# Side-chain swaps in a minibinder against rhodanese

The target is a thiosulfate sulfurtransferase, or rhodanese, from Enterobacteriaceae. The site combines a helical stretch rich in bulky side chains with several neighbouring loops. Every structure and outcome here was computed, and none has been checked by experiment.

Target sequence: MSTSFFVAADWLAEHIDDPEIQIIDARMAPAGQEALRDMAAEYRAGHVPNALFFDIEALSDHTSPLPHMMPRAEAFAVAMRELGVCSDKHLVVYDEGNLFSAPRAWWMLRTFGVEKVSILAGGLEGWRRDETAAGTRDAGGGRRGIRRAVRSSTN

Starting binder, 64 residues: MSNLEKFFSRLEELPPDPSEFKPGDGVYEKELEFEDEKYYYKAYFRQDKKTGEVNLLSIEKEKK

Co-folded model of the target and the binder:
């Protein structure tokens, strides 16, 4: 069964609380900005609801002098278990919108056996743009009530 | 299907051939370039010198 490589922000907003979907924040500082940006701090300051932080740098094999080497499968499995990632769910990976790192995270997840992995088109920047256009009303999450899905005013 | 979606579909079916990464001892990196109407893209790959496996490192995009 095929899963789309890209998903739209509208689609993800409609499925934001779907227990079969896990959202993965895979932001990594672009080359030349590593000393200026702390992506874990940016994640703590804000992320797509329910997103787990997939720290590509921390997950890399540090026994090599080369940056961003693939981890061993055993180390990756431990890290995913600790993060709470379930390999049988549909993982939606995003970066800030620059496409720099979400494809790498997608590659890692696919390489280590996750079958359903998609990339959020437009990344966090696109998500925030659509969120602003649809309004900021919180639907009340875990309590009963009339829920209004995030809707796009652009189409 | 966009050129970006076609690129990813091709990667799953036909990743860069490890034999073309000579002398493949884990320091060889290769760029694949592609584009759509708005962007130029470069996909960076590295070959692991122990296994010969080719892995995607990152993609950079630049607006036309």
């Amino acid at each position: 069964m095929s899963t789309s490589f890209f998903v739209a922000a509208d689609w993800l907003a409609e499925h934001i609380d779907d227990p079969e979907i896990q959202i993965i924040d895979a932001r990594m500082a672009p080359a030349g900005q590593e000393a200026l940006r702390d992506m874990a701090a940016e994640y703590r300051a804000g992320h797509v609801p329910n997103a787990l932080f997939f720290d590509i740098e921390a997950l890399s094999d540090h026994t090599s002098p080369l940056p961003h080497m693939m981890p061993r499968a055993e180390a990756f499995a431990v890290a995913m278990r600790e993060l709470g990632v379930c390999s049988d769910k549909h993982l939606v990976v995003y970066d800030e919108g620059n496409l720099f790192s979400a494809p790498r995270a997608w590659w890692m997840l696919r390489t280590f056996g996750v079958e359903k992995v998609s990339i959020l088109a437009g990344g966090l920047e696109g998500w925030r743009r659509d969120e602003t256009a649809a309004g900021t009303r919180d639907a009340g999450g875990g309590r009963r009530g009339i829920r209004r899905a995030v809707r796009s005013s652009t189409n | 299907m966009s050129n970006l979606e076609k690129f990813f579909s091709r990667l799953e079916e036909l990743p860069p051939d490890p034999s073309e990464f000579k002398p493949g001892d884990g320091v060889y990196e290769k760029e694949l370039e592609f584009e759509d109407e708005k962007y130029y893209y470069k996909a960076y790959f590295r070959q692991d010198k122990k296994t010969g496996e080719v892995n995607l490192l990152s993609i950079e995009k630049e607006k036309k």

In the starting model, the binder's first helix lay against the target's F5, F6, W106 and W107. Its second and third strands reached the target's P103 and R104 and the loops around P67 and F100. Each trial was built on and compared with the reference, the best design up to that point.

## Trial 1: Y41L/F45P/L57F

Against the starting design, Y41L/F45P/L57F likely lost on binding by a wide margin. On the binder's second strand, Y41 had rested on the target's L99 and F45 on its W107, while L57 on the third strand grazed the target's H68 and R104. The variant had no reliable placement. Proline lacks a backbone NH and may have disrupted the strand, but no swap was tested alone.

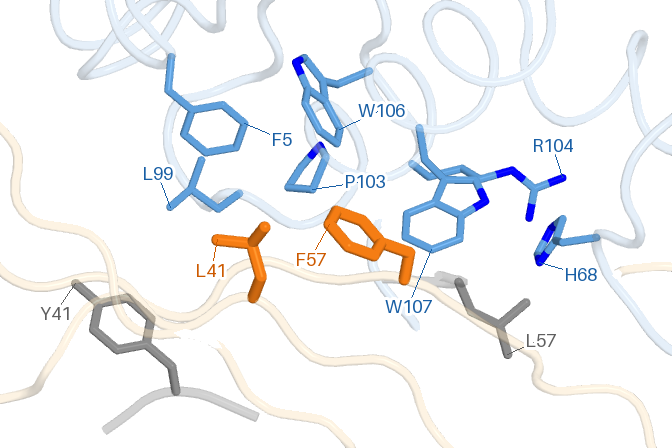
L57F and Y41L near the target's H68, L99, R104 and W107, with old side chains in gray, new ones in orange and target residues in blue. Only one of the repeated predictions is pictured each time, with dashes for its possible hydrogen bonds; the description keeps to bonds found in a majority of the models.

## Trial 2: R46K

In the R46K variant, the binder's predicted hold was far weaker. R46, on the second strand, had hydrogen-bonded to the backbone of the target's P67, and with lysine the model could not settle on a complex. Both residues are positive, which suggests that arginine's reach and hydrogen-bonding geometry mattered beyond its charge.

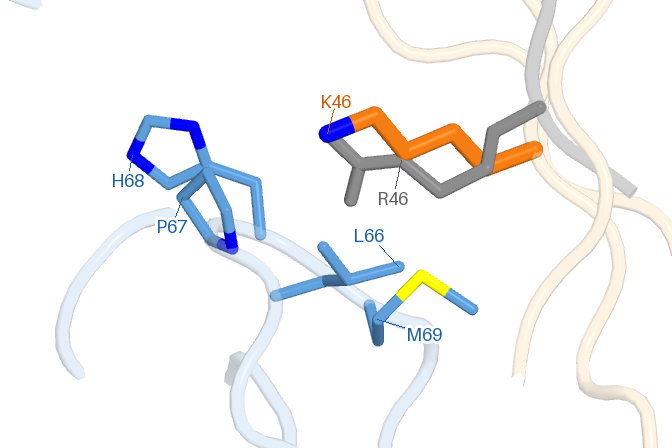
R46K beside the target's L66, P67, H68 and M69.

## Trial 3: N55A

The computed guess was that N55A left binding about unchanged. On the third strand, N55 had touched the target's M70 and W107 and hydrogen-bonded to the latter. Alanine kept only M70, while the binder's R46 picked up the target's M69. The asparagine's bond seemed dispensable, but the reference stayed.

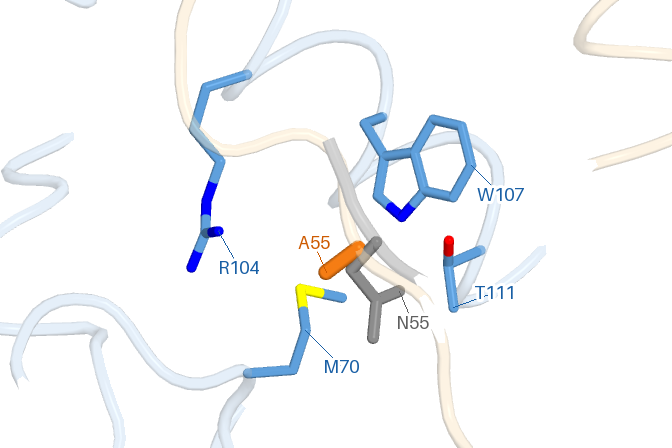
N55A among the target's M70, R104, W107 and T111.

## Trial 4: V27S

V27S was predicted to make a better binder and became the reference. In a binder loop, valine had made no consistent target contact, and serine only brushed the target's L66. Elsewhere, the binder's E5 gained packing and a hydrogen bond with the target's T3, while F45 lost the target's W107. These shifts did not clearly explain the gain.

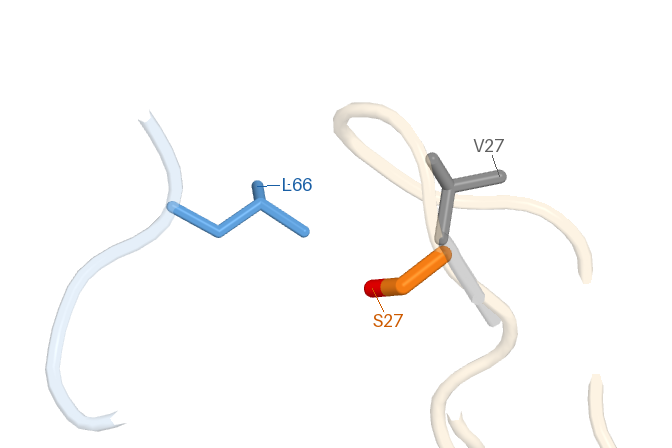
V27S near the target's L66.

## Trial 5: Q47W

Against the reference, Q47W likely lost heavily on binding. Q47, on the second strand, had no lasting contact with the target, yet the tryptophan variant could not be placed with confidence. The contacts offered no explanation.

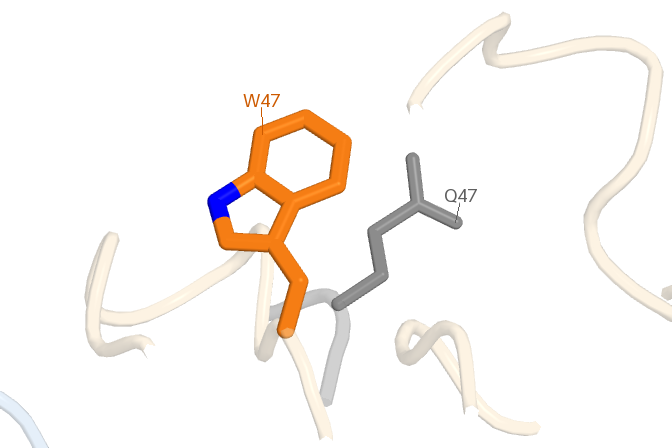
Q47W laid onto the earlier design's pose, with no target residue close enough to draw.

## Trial 6: E53L/N55A/S58H

With E53L/N55A/S58H, the modelled hold was stronger, and these third-strand swaps joined V27S in the reference. E53 had made no regular contact, but leucine settled against the target's M70, a natural pairing of nonpolar side chains. A55 kept M70 while giving up W107, and H58 lay on the target's F100 as serine had.

The binder's L11, F45 and R46 also gained the target's W106, W107 and M69 respectively, and E5 let go of the target's T3. Leucine's new packing was a plausible contributor, though the gain can be credited only to the group.

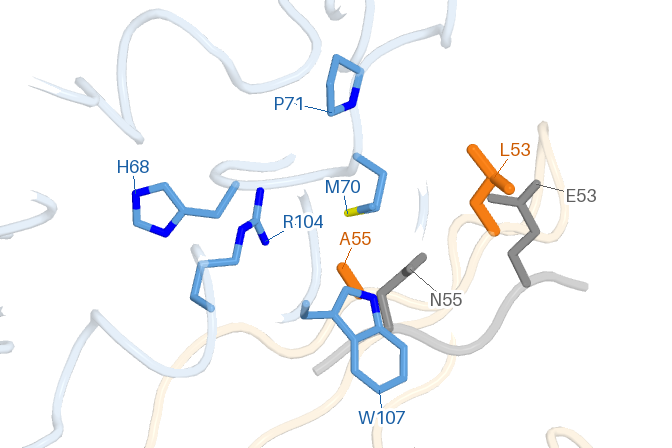
N55A and E53L near the target's M70, P71 and W107.

## Trial 7: R46A

R46A was expected to weaken binding. Alanine still touched the target's M69 but could not hydrogen-bond to the P67 backbone. Closer packing of the binder's S27 on the target's L66 did not compensate. As with lysine, losing arginine's bond was the likely cost.

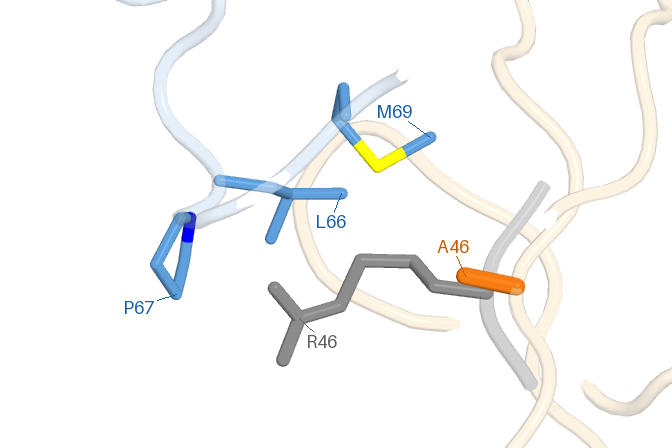
R46A beside the target's L66, P67 and M69.

## Trial 8: P16T/L56Y/K61E

P16T/L56Y/K61E was predicted to give a far poorer binder. In a binder loop, T16 lost proline's faint touch on the target's W107. On the third strand, Y56 retained leucine's contacts with the target's P103, R104 and W107, but E61 lost lysine's hydrogen bond to the target's G97 backbone and its packing on N98.

The binder's L14 gained W107, but Y41 left the target's L99, and I59 lost both P103 and its backbone pairing with the target's F100. That end of the strand appeared to have loosened, though no single swap could be blamed.

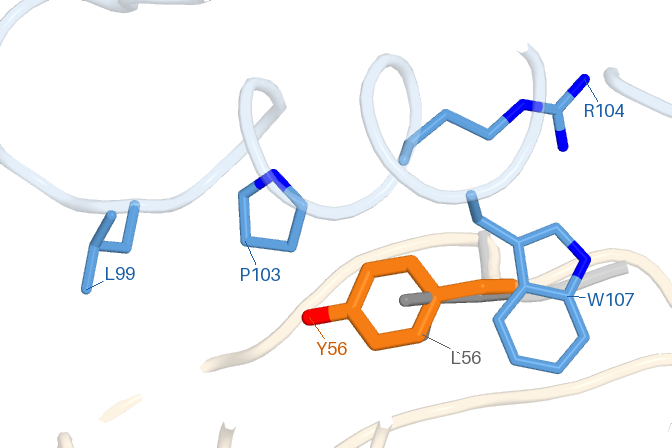
L56Y among the target's L99, P103, R104 and W107.

## Trial 9: R46L/V54I/K61E

Against the reference, R46L/V54I/K61E likely lost on binding. On the third strand, I54 preserved valine's packing and backbone hydrogen bond with the target's W107. L46 still touched the target's M69, and E61 its N98, but the bonds to the P67 and G97 backbones were gone. Neither leucine nor charged glutamate can donate a side-chain hydrogen bond to a carbonyl, which may explain the decline.

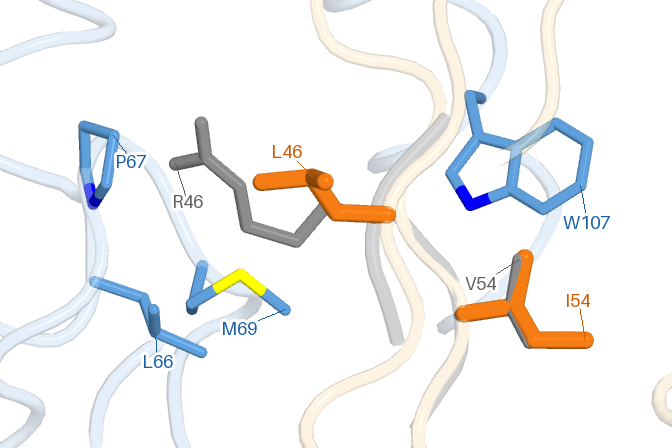
V54I and R46L with the target's P67, M69 and W107.

## Trial 10: E60M

In the E60M variant, the predicted hold was essentially unchanged, so the reference stayed. Both side chains at this third-strand position lay against the target's F100. The contact apparently needed no negative charge and gained little from a greasier residue.

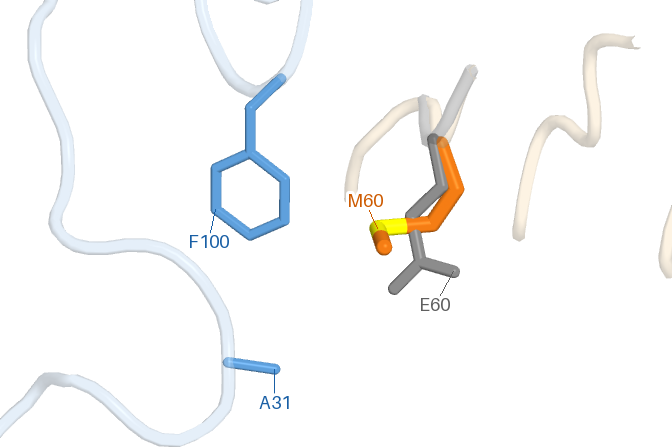
E60M near the target's A31 and F100.

## Trial 11: K61L

The model's guess was that K61L weakened binding. Leucine traded lysine's bond to the target's G97 and packing on N98 for contact with L99. The binder's Y41 lost that same L99, and L11 lost the target's W106. Nonpolar packing seemed a poor substitute for the polar link.

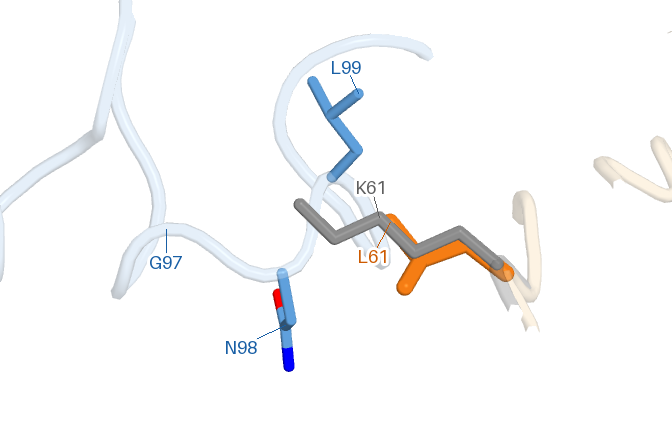
K61L beside the target's G97, N98 and L99.

## Trial 12: F8M/L11A/R46K

F8M/L11A/R46K was predicted to leave a much poorer binder. On the first helix, M8 kept the target's F5, P103 and W106 but lost F6, and the small A11 kept W107 but lost W106. K46 touched the target's M69 without bonding to P67. Thinner packing on the aromatic patch may have hurt, but R46K alone had already been very costly in the starting design.

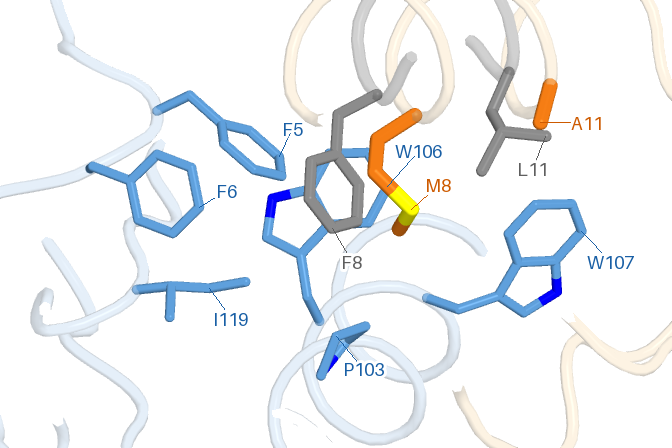
F8M and L11A against the target's F5, F6, W106 and W107.

## Trial 13: K61H

Against the reference, K61H likely lost on binding. Histidine stayed on the target's N98 and hydrogen-bonded to its backbone instead of G97's, while the binder's L11 lost the target's W106. Every replacement at this position had dropped the G97 bond, suggesting that lysine's long, positive side chain suited this loop particularly well.

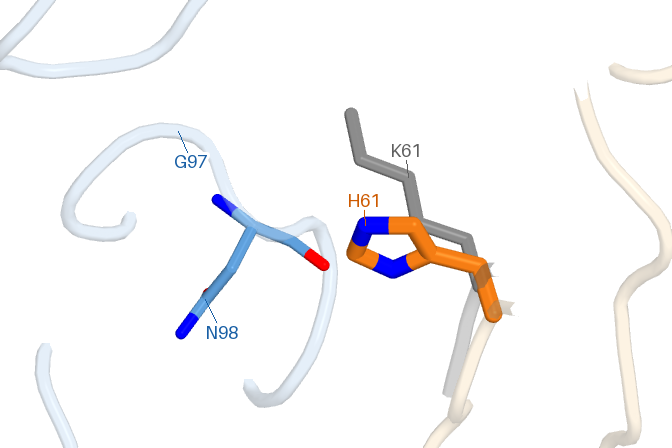
K61H next to the target's G97 and N98.

## Trial 14: E5H/L53F/L56M

With E5H/L53F/L56M, the computed hold was weaker. On the first helix, H5 touched the target's F5 where glutamate had touched F6. F53 lost leucine's contact with the target's M70. M56 kept the target's P103 and W107 and the backbone bond to R104, but no longer packed on R104. Leucine's compact, branched shape may have fitted better at either strand position.

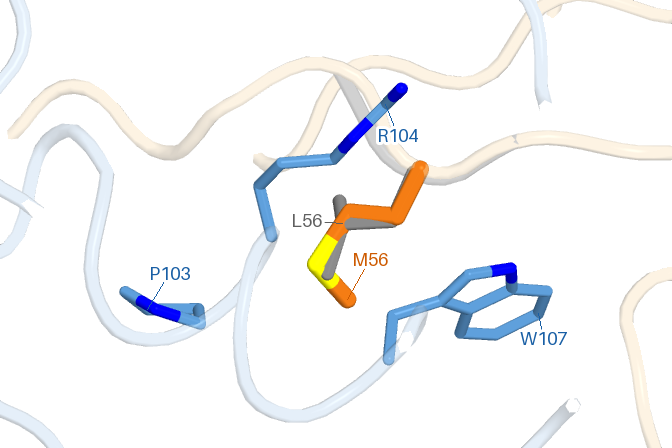
L56M among the target's P103, R104 and W107.

## Trial 15: Q47W

Q47W was now expected to strengthen binding, and it entered the reference. Like the glutamine, tryptophan only skimmed the target's M69, but K50 in a binder loop gained a hydrogen bond to the target's T63. Any benefit was probably indirect. The same swap had fared very badly before E53L/N55A/S58H was in place, so its predicted effect depended on the surrounding sequence.

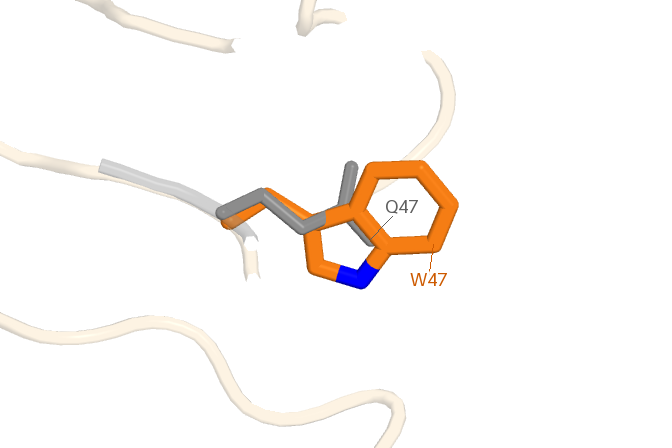
Q47W, with no target residue near enough to be shown.

## Trial 16: S9K/P15R/Y44F

S9K/P15R/Y44F was predicted to produce a far poorer binder. On the first helix, K9 touched the target's F5 as serine had. In the following loop, R15 turned proline's marginal contact with the target's W107 into packing and hydrogen-bonded to its T111. Neither residue at second-strand position 44 engaged the target. The binder's E5 gained the target's F5, and E60 lost its F100. The contacts did not account for so large a drop.

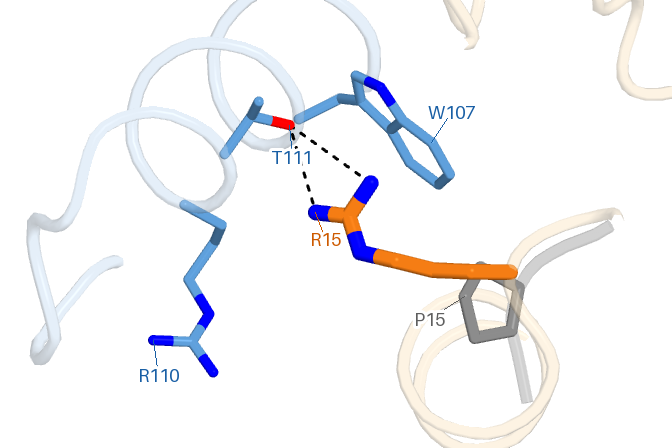
P15R near the target's W107, R110 and T111.

## The final design

The best design came from trial 15 and carried V27S/Q47W/E53L/N55A/S58H. It was predicted to bind far better than the start, with a confidently modelled interface.

Final sequence: MSNLEKFFSRLEELPPDPSEFKPGDGSYEKELEFEDEKYYYKAYFRWDKKTGLVALLHIEKEKK

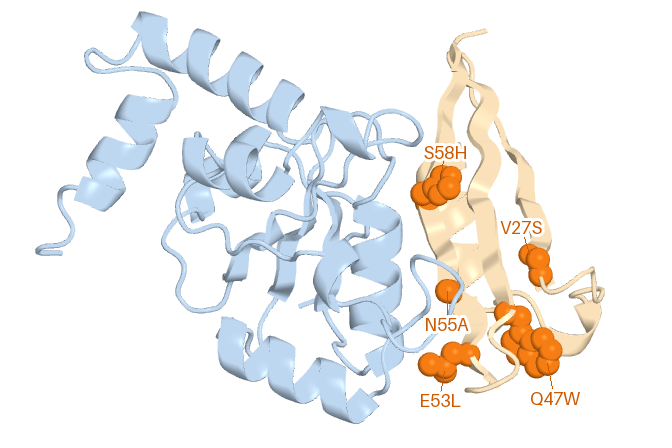
The final complex, with the target in pale blue, the binder in pale orange and side chains that differ from the start as orange spheres.

## What this target wants

The predictions favor broad nonpolar coverage of the target's F5, F6, W106 and W107. The binder supplied it through L4, F8 and L11 on the helix and F45, V54 and L56 on the strands, with Y41 on the target's L99. Binder L53 covered the target's M70 and F112, next to a small A55. Backbone hydrogen bonds from V54, L56 and I59 tied the third strand to the target's W107, R104 and F100.

The clearest preferences were for arginine at binder position 46, reaching the target's P67 backbone, and lysine at 61, reaching G97. Salt bridges also joined binder E12 to target R110 and binder K50 to target D61, although binder D48 sat near that like-charged aspartate. Position 60 accepted glutamate or methionine, while S27 and W47 helped with little direct contact, the latter only with the third-strand swaps present.

The predictions argue against replacing R46 or K61, even with similar residues. More tentatively, since these swaps came in groups, they discourage proline in the second strand, smaller side chains at 8 and 11, and changing the leucines at 53 and 56.